The target is a bacterial holo-[acyl-carrier-protein] synthase: MILGIGTDILEIKRIKKVFNSEKKLSRIFTEKEIFKSKGKIESLAGYFSSKESFSKALGTGIGEISFKDIEIKNTSLGKPYIKSEKLDKKIKEVFETKNNKVHLSITHSKEYVVTMVIIEGEYK

The starting design is an 82-residue minibinder: SALDDADGLVIYRPVRPDDEDGLARFFRQVLRDLAAYVRRFLGDDELVAELRAAARGGTPEELLREIERFMRRIEEEARRRR

The site is mostly an exposed face of the target's β-strands. One strand runs from I2 to I9, another from H103 to S109, and the chain turns through K110 and E111 to return along Y112, V114, M116, I118 and E120. The binder lays its second and fourth helices across this face. Nothing here is measured: every structure and outcome is a computational prediction.

Round 1 changes L to I at position 9 and L to Q at position 42, and the computed result is weaker binding. Binder residue 9, in the first helix, trades a glancing touch on target S105 and I106 for packing on H103. The new glutamine still meets target I5, but a polar amide is probably a poorer partner for it than leucine. Either substitution could be responsible.

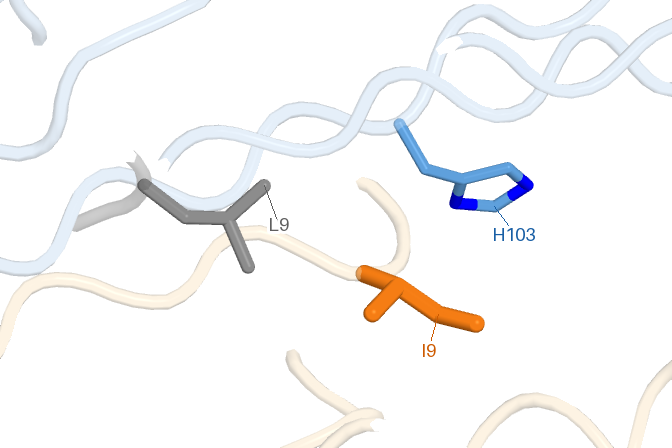
L to I at position 9 near target H103, old binder overlaid on the new pose, with the old side chain gray, the new one orange and target residues blue. Dashes in these pictures mark polar contacts in a single prediction; a bond that most other predictions lack is treated as absent in the text.

Round 2 brings V to I at position 15, F to Y at 27 and E to N at 75. The variant is predicted to perform far worse than the best design so far, with no reliable placement on the target. Binder V15 only grazes target H108 and S109, while F27 rests on Y112. Binder E75 hydrogen-bonds to target T7, backbone included, and the shorter asparagine may not reach, though the three effects cannot be separated.

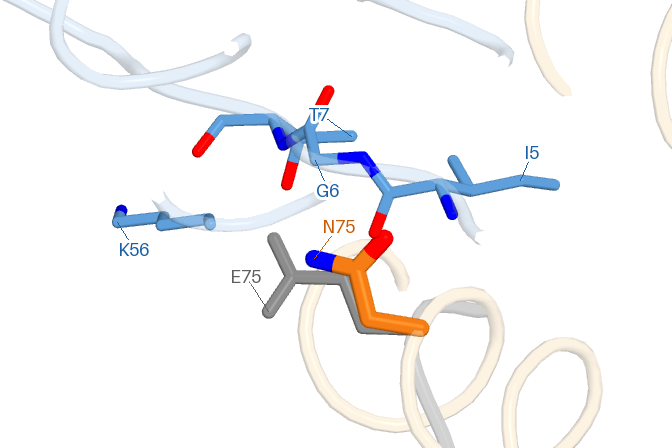
E to N at position 75, overlaid on the earlier pose, with target I5, G6, T7 and K56.

Round 3 examines Q to A at position 29, and the prediction is rough parity with the best design so far. The pose shifts, but neither side chain holds a lasting contact from this spot on the second helix. We keep the glutamine.

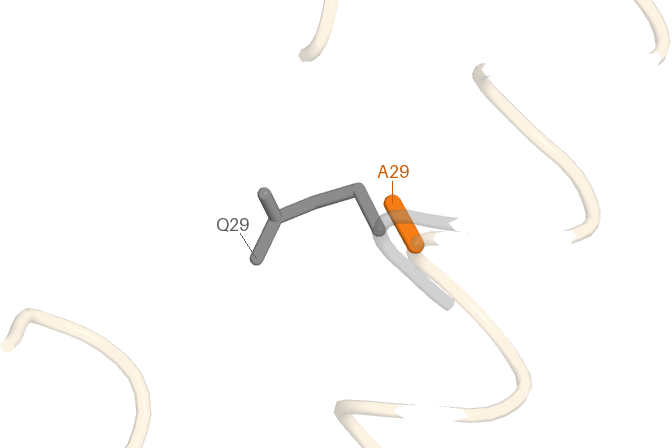
Q to A at position 29, with no target residue close enough to draw.

In round 4, the binder with L to Y at position 9 and F to G at 26 is predicted to underperform badly, and its docking becomes uncertain. Binder L9 makes only marginal contact, but F26 lies against target H108, S109, Y112 and V114. Glycine removes that ring and tends to loosen a helix, although the bulky tyrosine could also contribute.

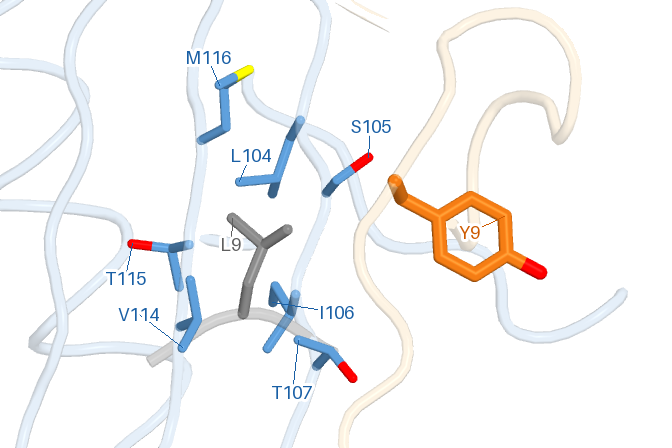
L to Y at position 9, overlaid on the earlier pose, near target S105, I106 and T107.

Round 5 is G to A at position 8, and this variant is predicted to perform better than the best design so far. The glycine has no steady contact, whereas alanine packs on target P80, and binder F26 adds target T107. The methyl group plausibly offers a small nonpolar contact while steadying the first helix. It is carried forward.

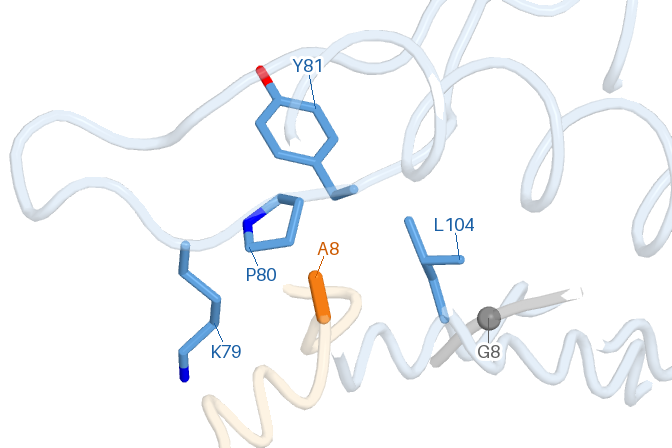
G to A at position 8, old binder overlaid on the new pose, with target K79, P80, Y81 and L104.

Round 6 pairs Y to E at position 12 with M to L at 71, and computed binding is far weaker, with no convincing pose. Binder Y12 packs from a loop onto target H108, and M71 reaches from the fourth helix across target T7, D8 and I9. Both are disturbed, so this round alone cannot tell us which matters.

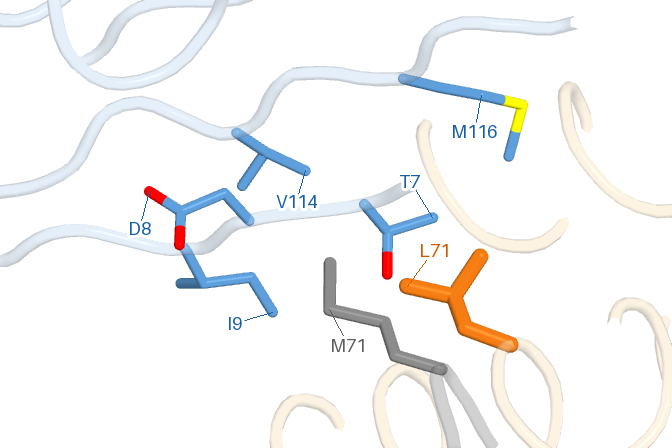
M to L at position 71, with target T7, D8, I9, V114 and M116.

Round 7 combines F to R at position 26, L to V at 64 and R to Y at 82. The variant is expected to fare far worse, and cannot be docked with confidence. A charged chain replaces the ring covering target V114, the leucine on target I9 and Y112 is shortened, and the terminal residue against target F95 changes character. Any of these could hurt.

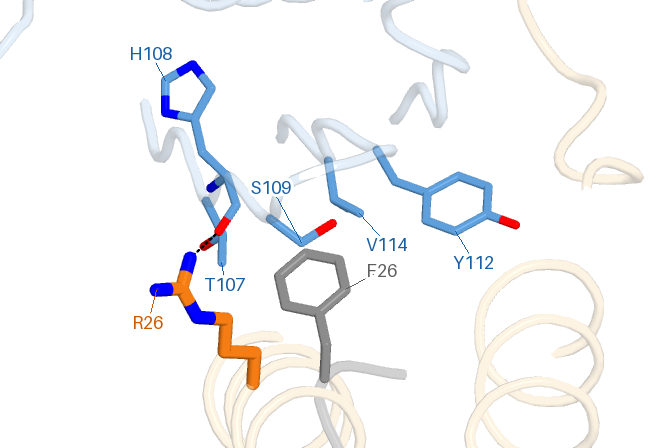
F to R at position 26, with target T107, H108, S109, Y112 and V114.

For round 8, L to R at position 23, the prediction is a loss relative to the best design so far. The leucine, in the second helix, packs on target Y112, and arginine forms a salt bridge with target E111 instead. I suspect that an ion pair, competing with water, does not repay the lost hydrophobic contact.

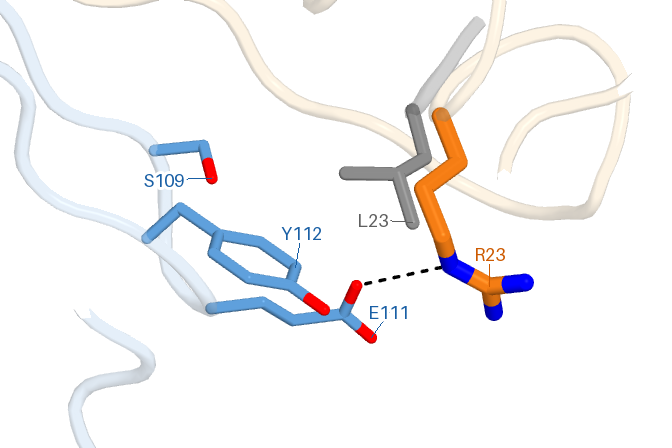
L to R at position 23, with target S109, E111 and Y112.

In round 9, the binder with Y to I at position 12, F to L at 27 and V to F at 30 falls far short in the prediction, and no dependable pose emerges. The original residues meet target H108, Y112 and V114, respectively. Shrinking one side chain on the second helix while enlarging its neighbour may spoil the fit, but no substitution is isolated.

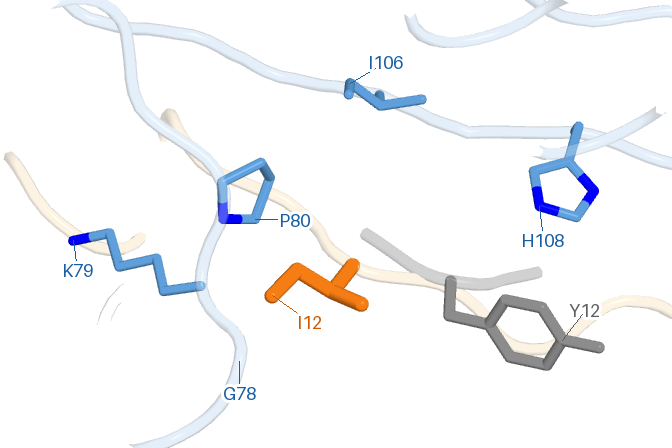
Y to I at position 12, with target K79, P80, I106 and H108.

Round 10 makes L to V at position 3 and F to Y at 41, and the variant is predicted to perform worse. Valine gives up the leucine's packing on target N100 and K101. Binder F41 sits among target I2, H103, I118 and E120, and tyrosine keeps only the isoleucines. The hydroxyl may displace the ring, but both positions lose contact.

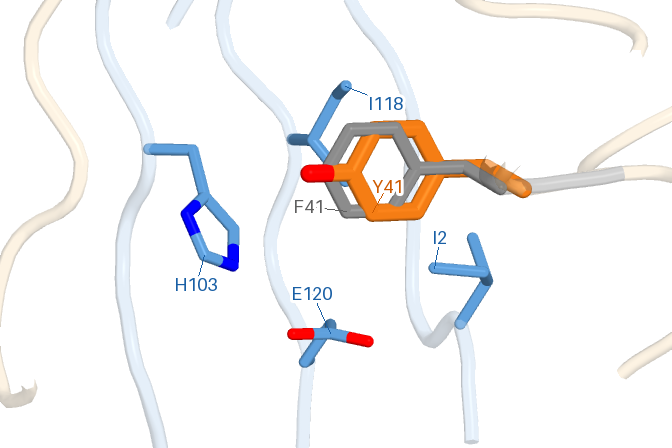
F to Y at position 41, with target I2, H103, I118 and E120.

Round 11 introduces S to N at position 1 and L to K at 64, and computed binding is tighter. The asparagine just brushes target E122. Lysine keeps the leucine's packing on target I9 and Y112, presumably through its hydrocarbon stem, leaving the charge to solvent. Binder F27 and E68 now reach target I9, while binder I67 leaves it. We cannot divide the credit, and both substitutions are carried forward.

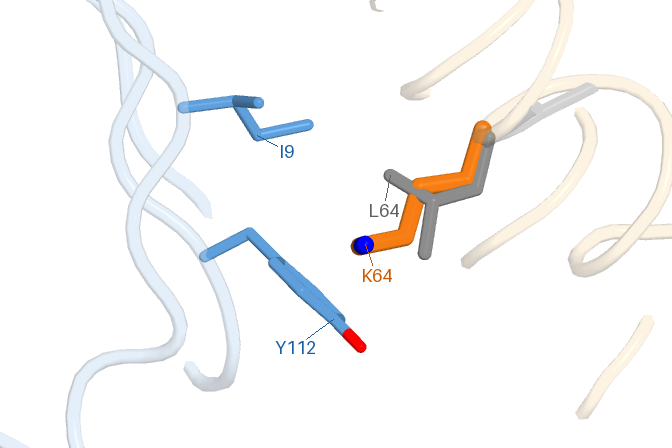
L to K at position 64, with target I9 and Y112.

Round 12 takes Y to E at position 12 alone, and the variant is predicted to perform on par with the best design so far. By now the tyrosine only skims target I106 and H108, and glutamate packs on H108. It is not adopted, but its tolerance points to leucine 71 as the trouble in round 6, allowing for the changed background.

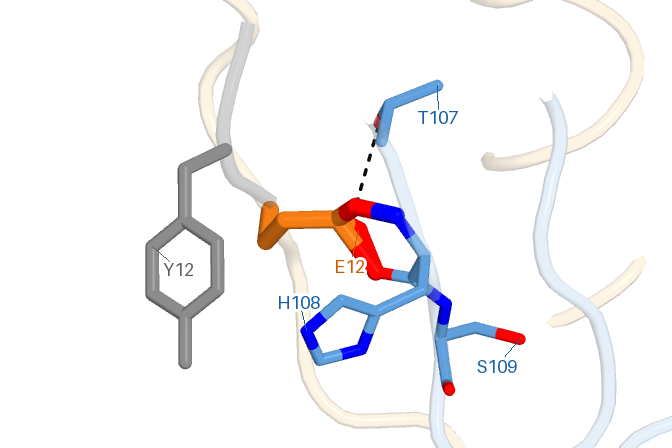
Y to E at position 12, old binder overlaid on the new pose, with target T107, H108 and S109.

Round 13 tests A to V at position 24, G to E at 58 and M to L at 71, and the predicted result is a large loss. Binder positions 24 and 58 stay clear of the target, though they could affect the fold. Leucine 71 keeps target T7 and I9 but loses D8. Despite some new packing elsewhere, binder F26 slips off target V114, and binder F27 and K64 off target I9.

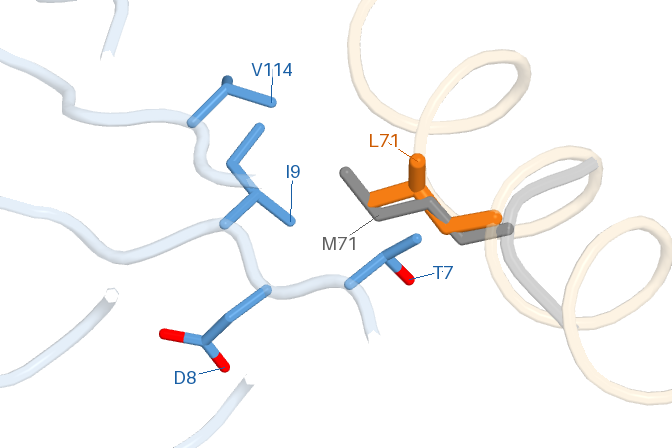
M to L at position 71, with target T7, D8, I9 and V114.

In round 14, the binder with I to E at position 11 and M to L at 71 is again predicted to underperform by a wide margin. Binder residue 11 touches the target only lightly, before and after. Leucine 71 loses target D8, and the same contacts with target V114 and I9 disappear. The repetition suggests that branched leucine cannot follow the strand as the longer, flexible methionine does.

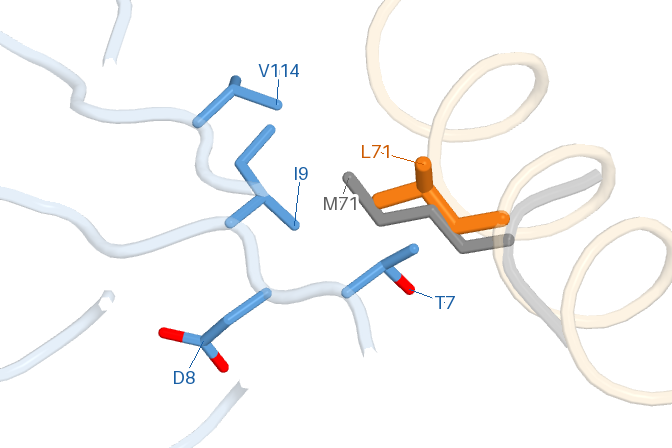
M to L at position 71, shown against target T7, D8, I9 and V114.

Round 15 has D to S at position 5, F to L at 26 and F to Q at 41. The variant is expected to perform far worse, and its position on the target is unresolved. Binder D5 hardly meets target K101, so the likelier cause is removing the two well-packed rings from the second helix.

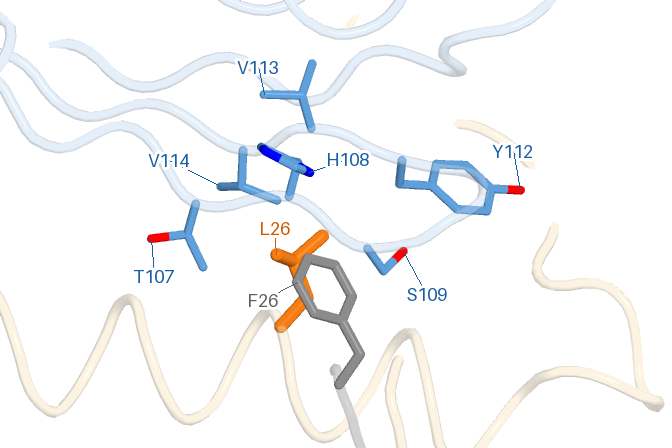
F to L at position 26, with target T107, H108, S109, Y112 and V114.

Round 16 changes V to S at position 10, Y to E at 12 and Y to V at 37, and the computed result is tighter binding. Binder residue 10 goes from packing on target K79 and P80 to grazing P80, and residue 12 drifts out of contact. Binder Y37 hydrogen-bonds to target S105 and packs on M116. Valine instead meets target I118, and binder L34 takes over M116. The smaller side chain may seat the helix better on this nonpolar patch, but it is never tested alone. All three are carried forward.

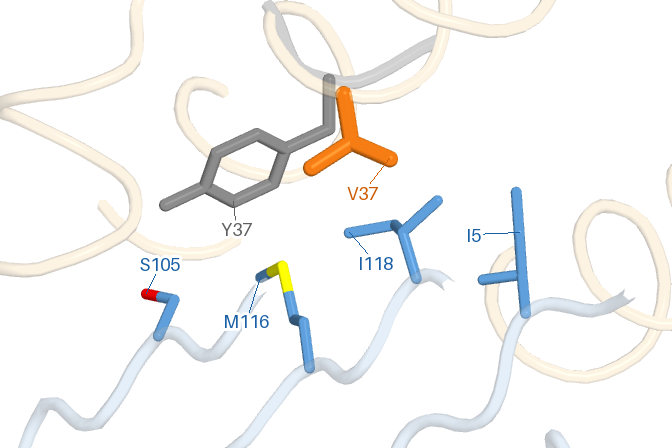
Y to V at position 37, with target I5, S105, M116 and I118.

Round 17 joins P to S at position 14 with M to L at 71, and the variant is predicted to do far worse. Serine gains only a faint touch on target H108. Leucine once more loses target D8, binder F27 and L34 lose target I9 and M116, and binder V37 moves from target I118 to M116. Leucine 71 is the common thread in these losses, though it always has company.

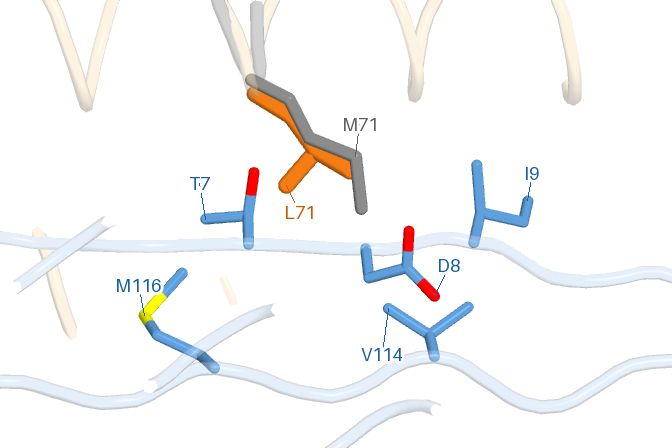
M to L at position 71, among target T7, D8, I9, V114 and M116.

Round 18 examines P to L at position 14 and F to L at 41, and the prediction is a loss. Leucine 14 scarcely reaches target K110, where proline had no steady contact. Leucine 41 keeps target I2 and I118 but gives up H103 and E120, as tyrosine did, and binder L34 leaves target M116. Phenylalanine's shape seems to matter, although the proline substitution may share the blame.

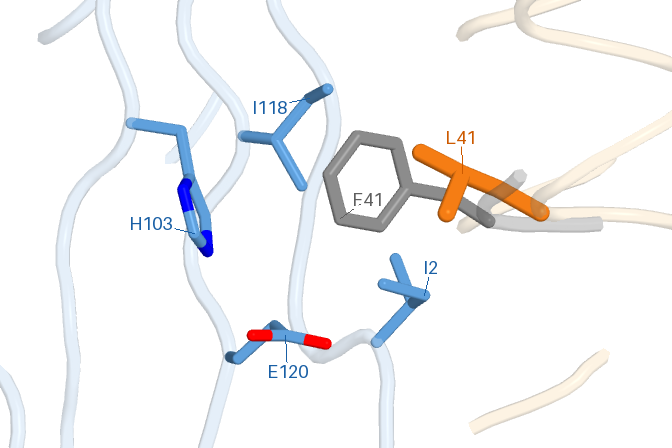
F to L at position 41, with target I2, H103, I118 and E120.

In round 19, the binder with F to S at position 26 is predicted to bind far more weakly. The ring spans target T107, H108, S109 and V114, whereas serine only brushes S109, and binder L23 loses target Y112 too. This substitution stands alone, so it shows the importance of F26 directly. Together with the glycine, arginine and leucine variants, it suggests a need for a broad, flat, nonpolar side chain.

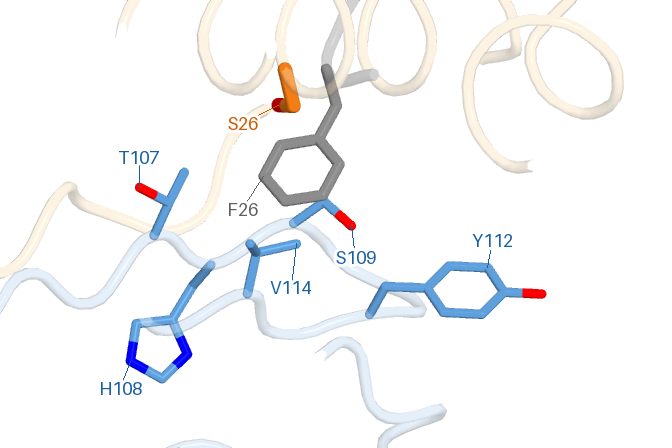
F to S at position 26, with target T107, H108, S109, Y112 and V114.

The best design overall is the one from round 16: NALDDADALSIERPVRPDDEDGLARFFRQVLRDLAAVVRRFLGDDELVAELRAAARGGTPEELKREIERFMRRIEEEARRRR

It carries S to N at position 1, G to A at 8, V to S at 10, Y to E at 12, Y to V at 37 and L to K at 64. It is predicted to bind far better than the start, with a confidently modelled interface that includes a backbone hydrogen bond between binder R13 and target H108.

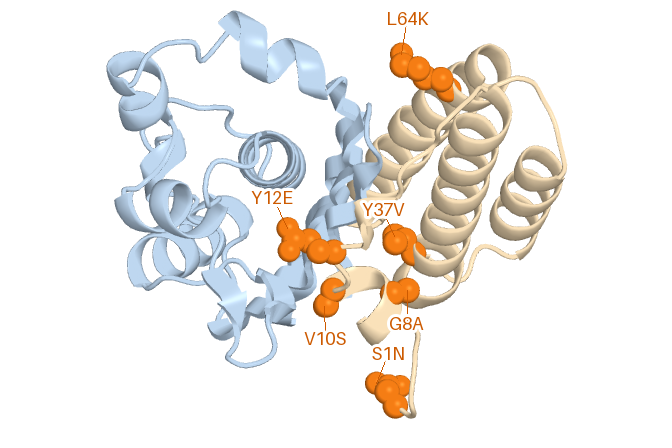
The final complex, target pale blue and binder pale orange, with side chains that differ from the start as orange spheres.

What the predictions favor against this target is close, mostly nonpolar packing across its strands. The binder's second helix wants phenylalanine at 26, over target T107 to S109 and V114, and leucine at 23, on target Y112. Less directly, the results support phenylalanine at 41, between target I2 and I118. Binder F27, V30, L34 and V37 complete that face. On the fourth helix, the predictions favor methionine at 71 along target T7 to I9, and the best design retains E75 hydrogen-bonded to target T7. Alanine improves on glycine at binder position 8, while positions 12 and 64 accept a charge and 29 accepts trimming. Avoid removing the ring at 26 or trading the packing at 23 for a salt bridge, and be wary of even conservative substitutions at 41 and 71.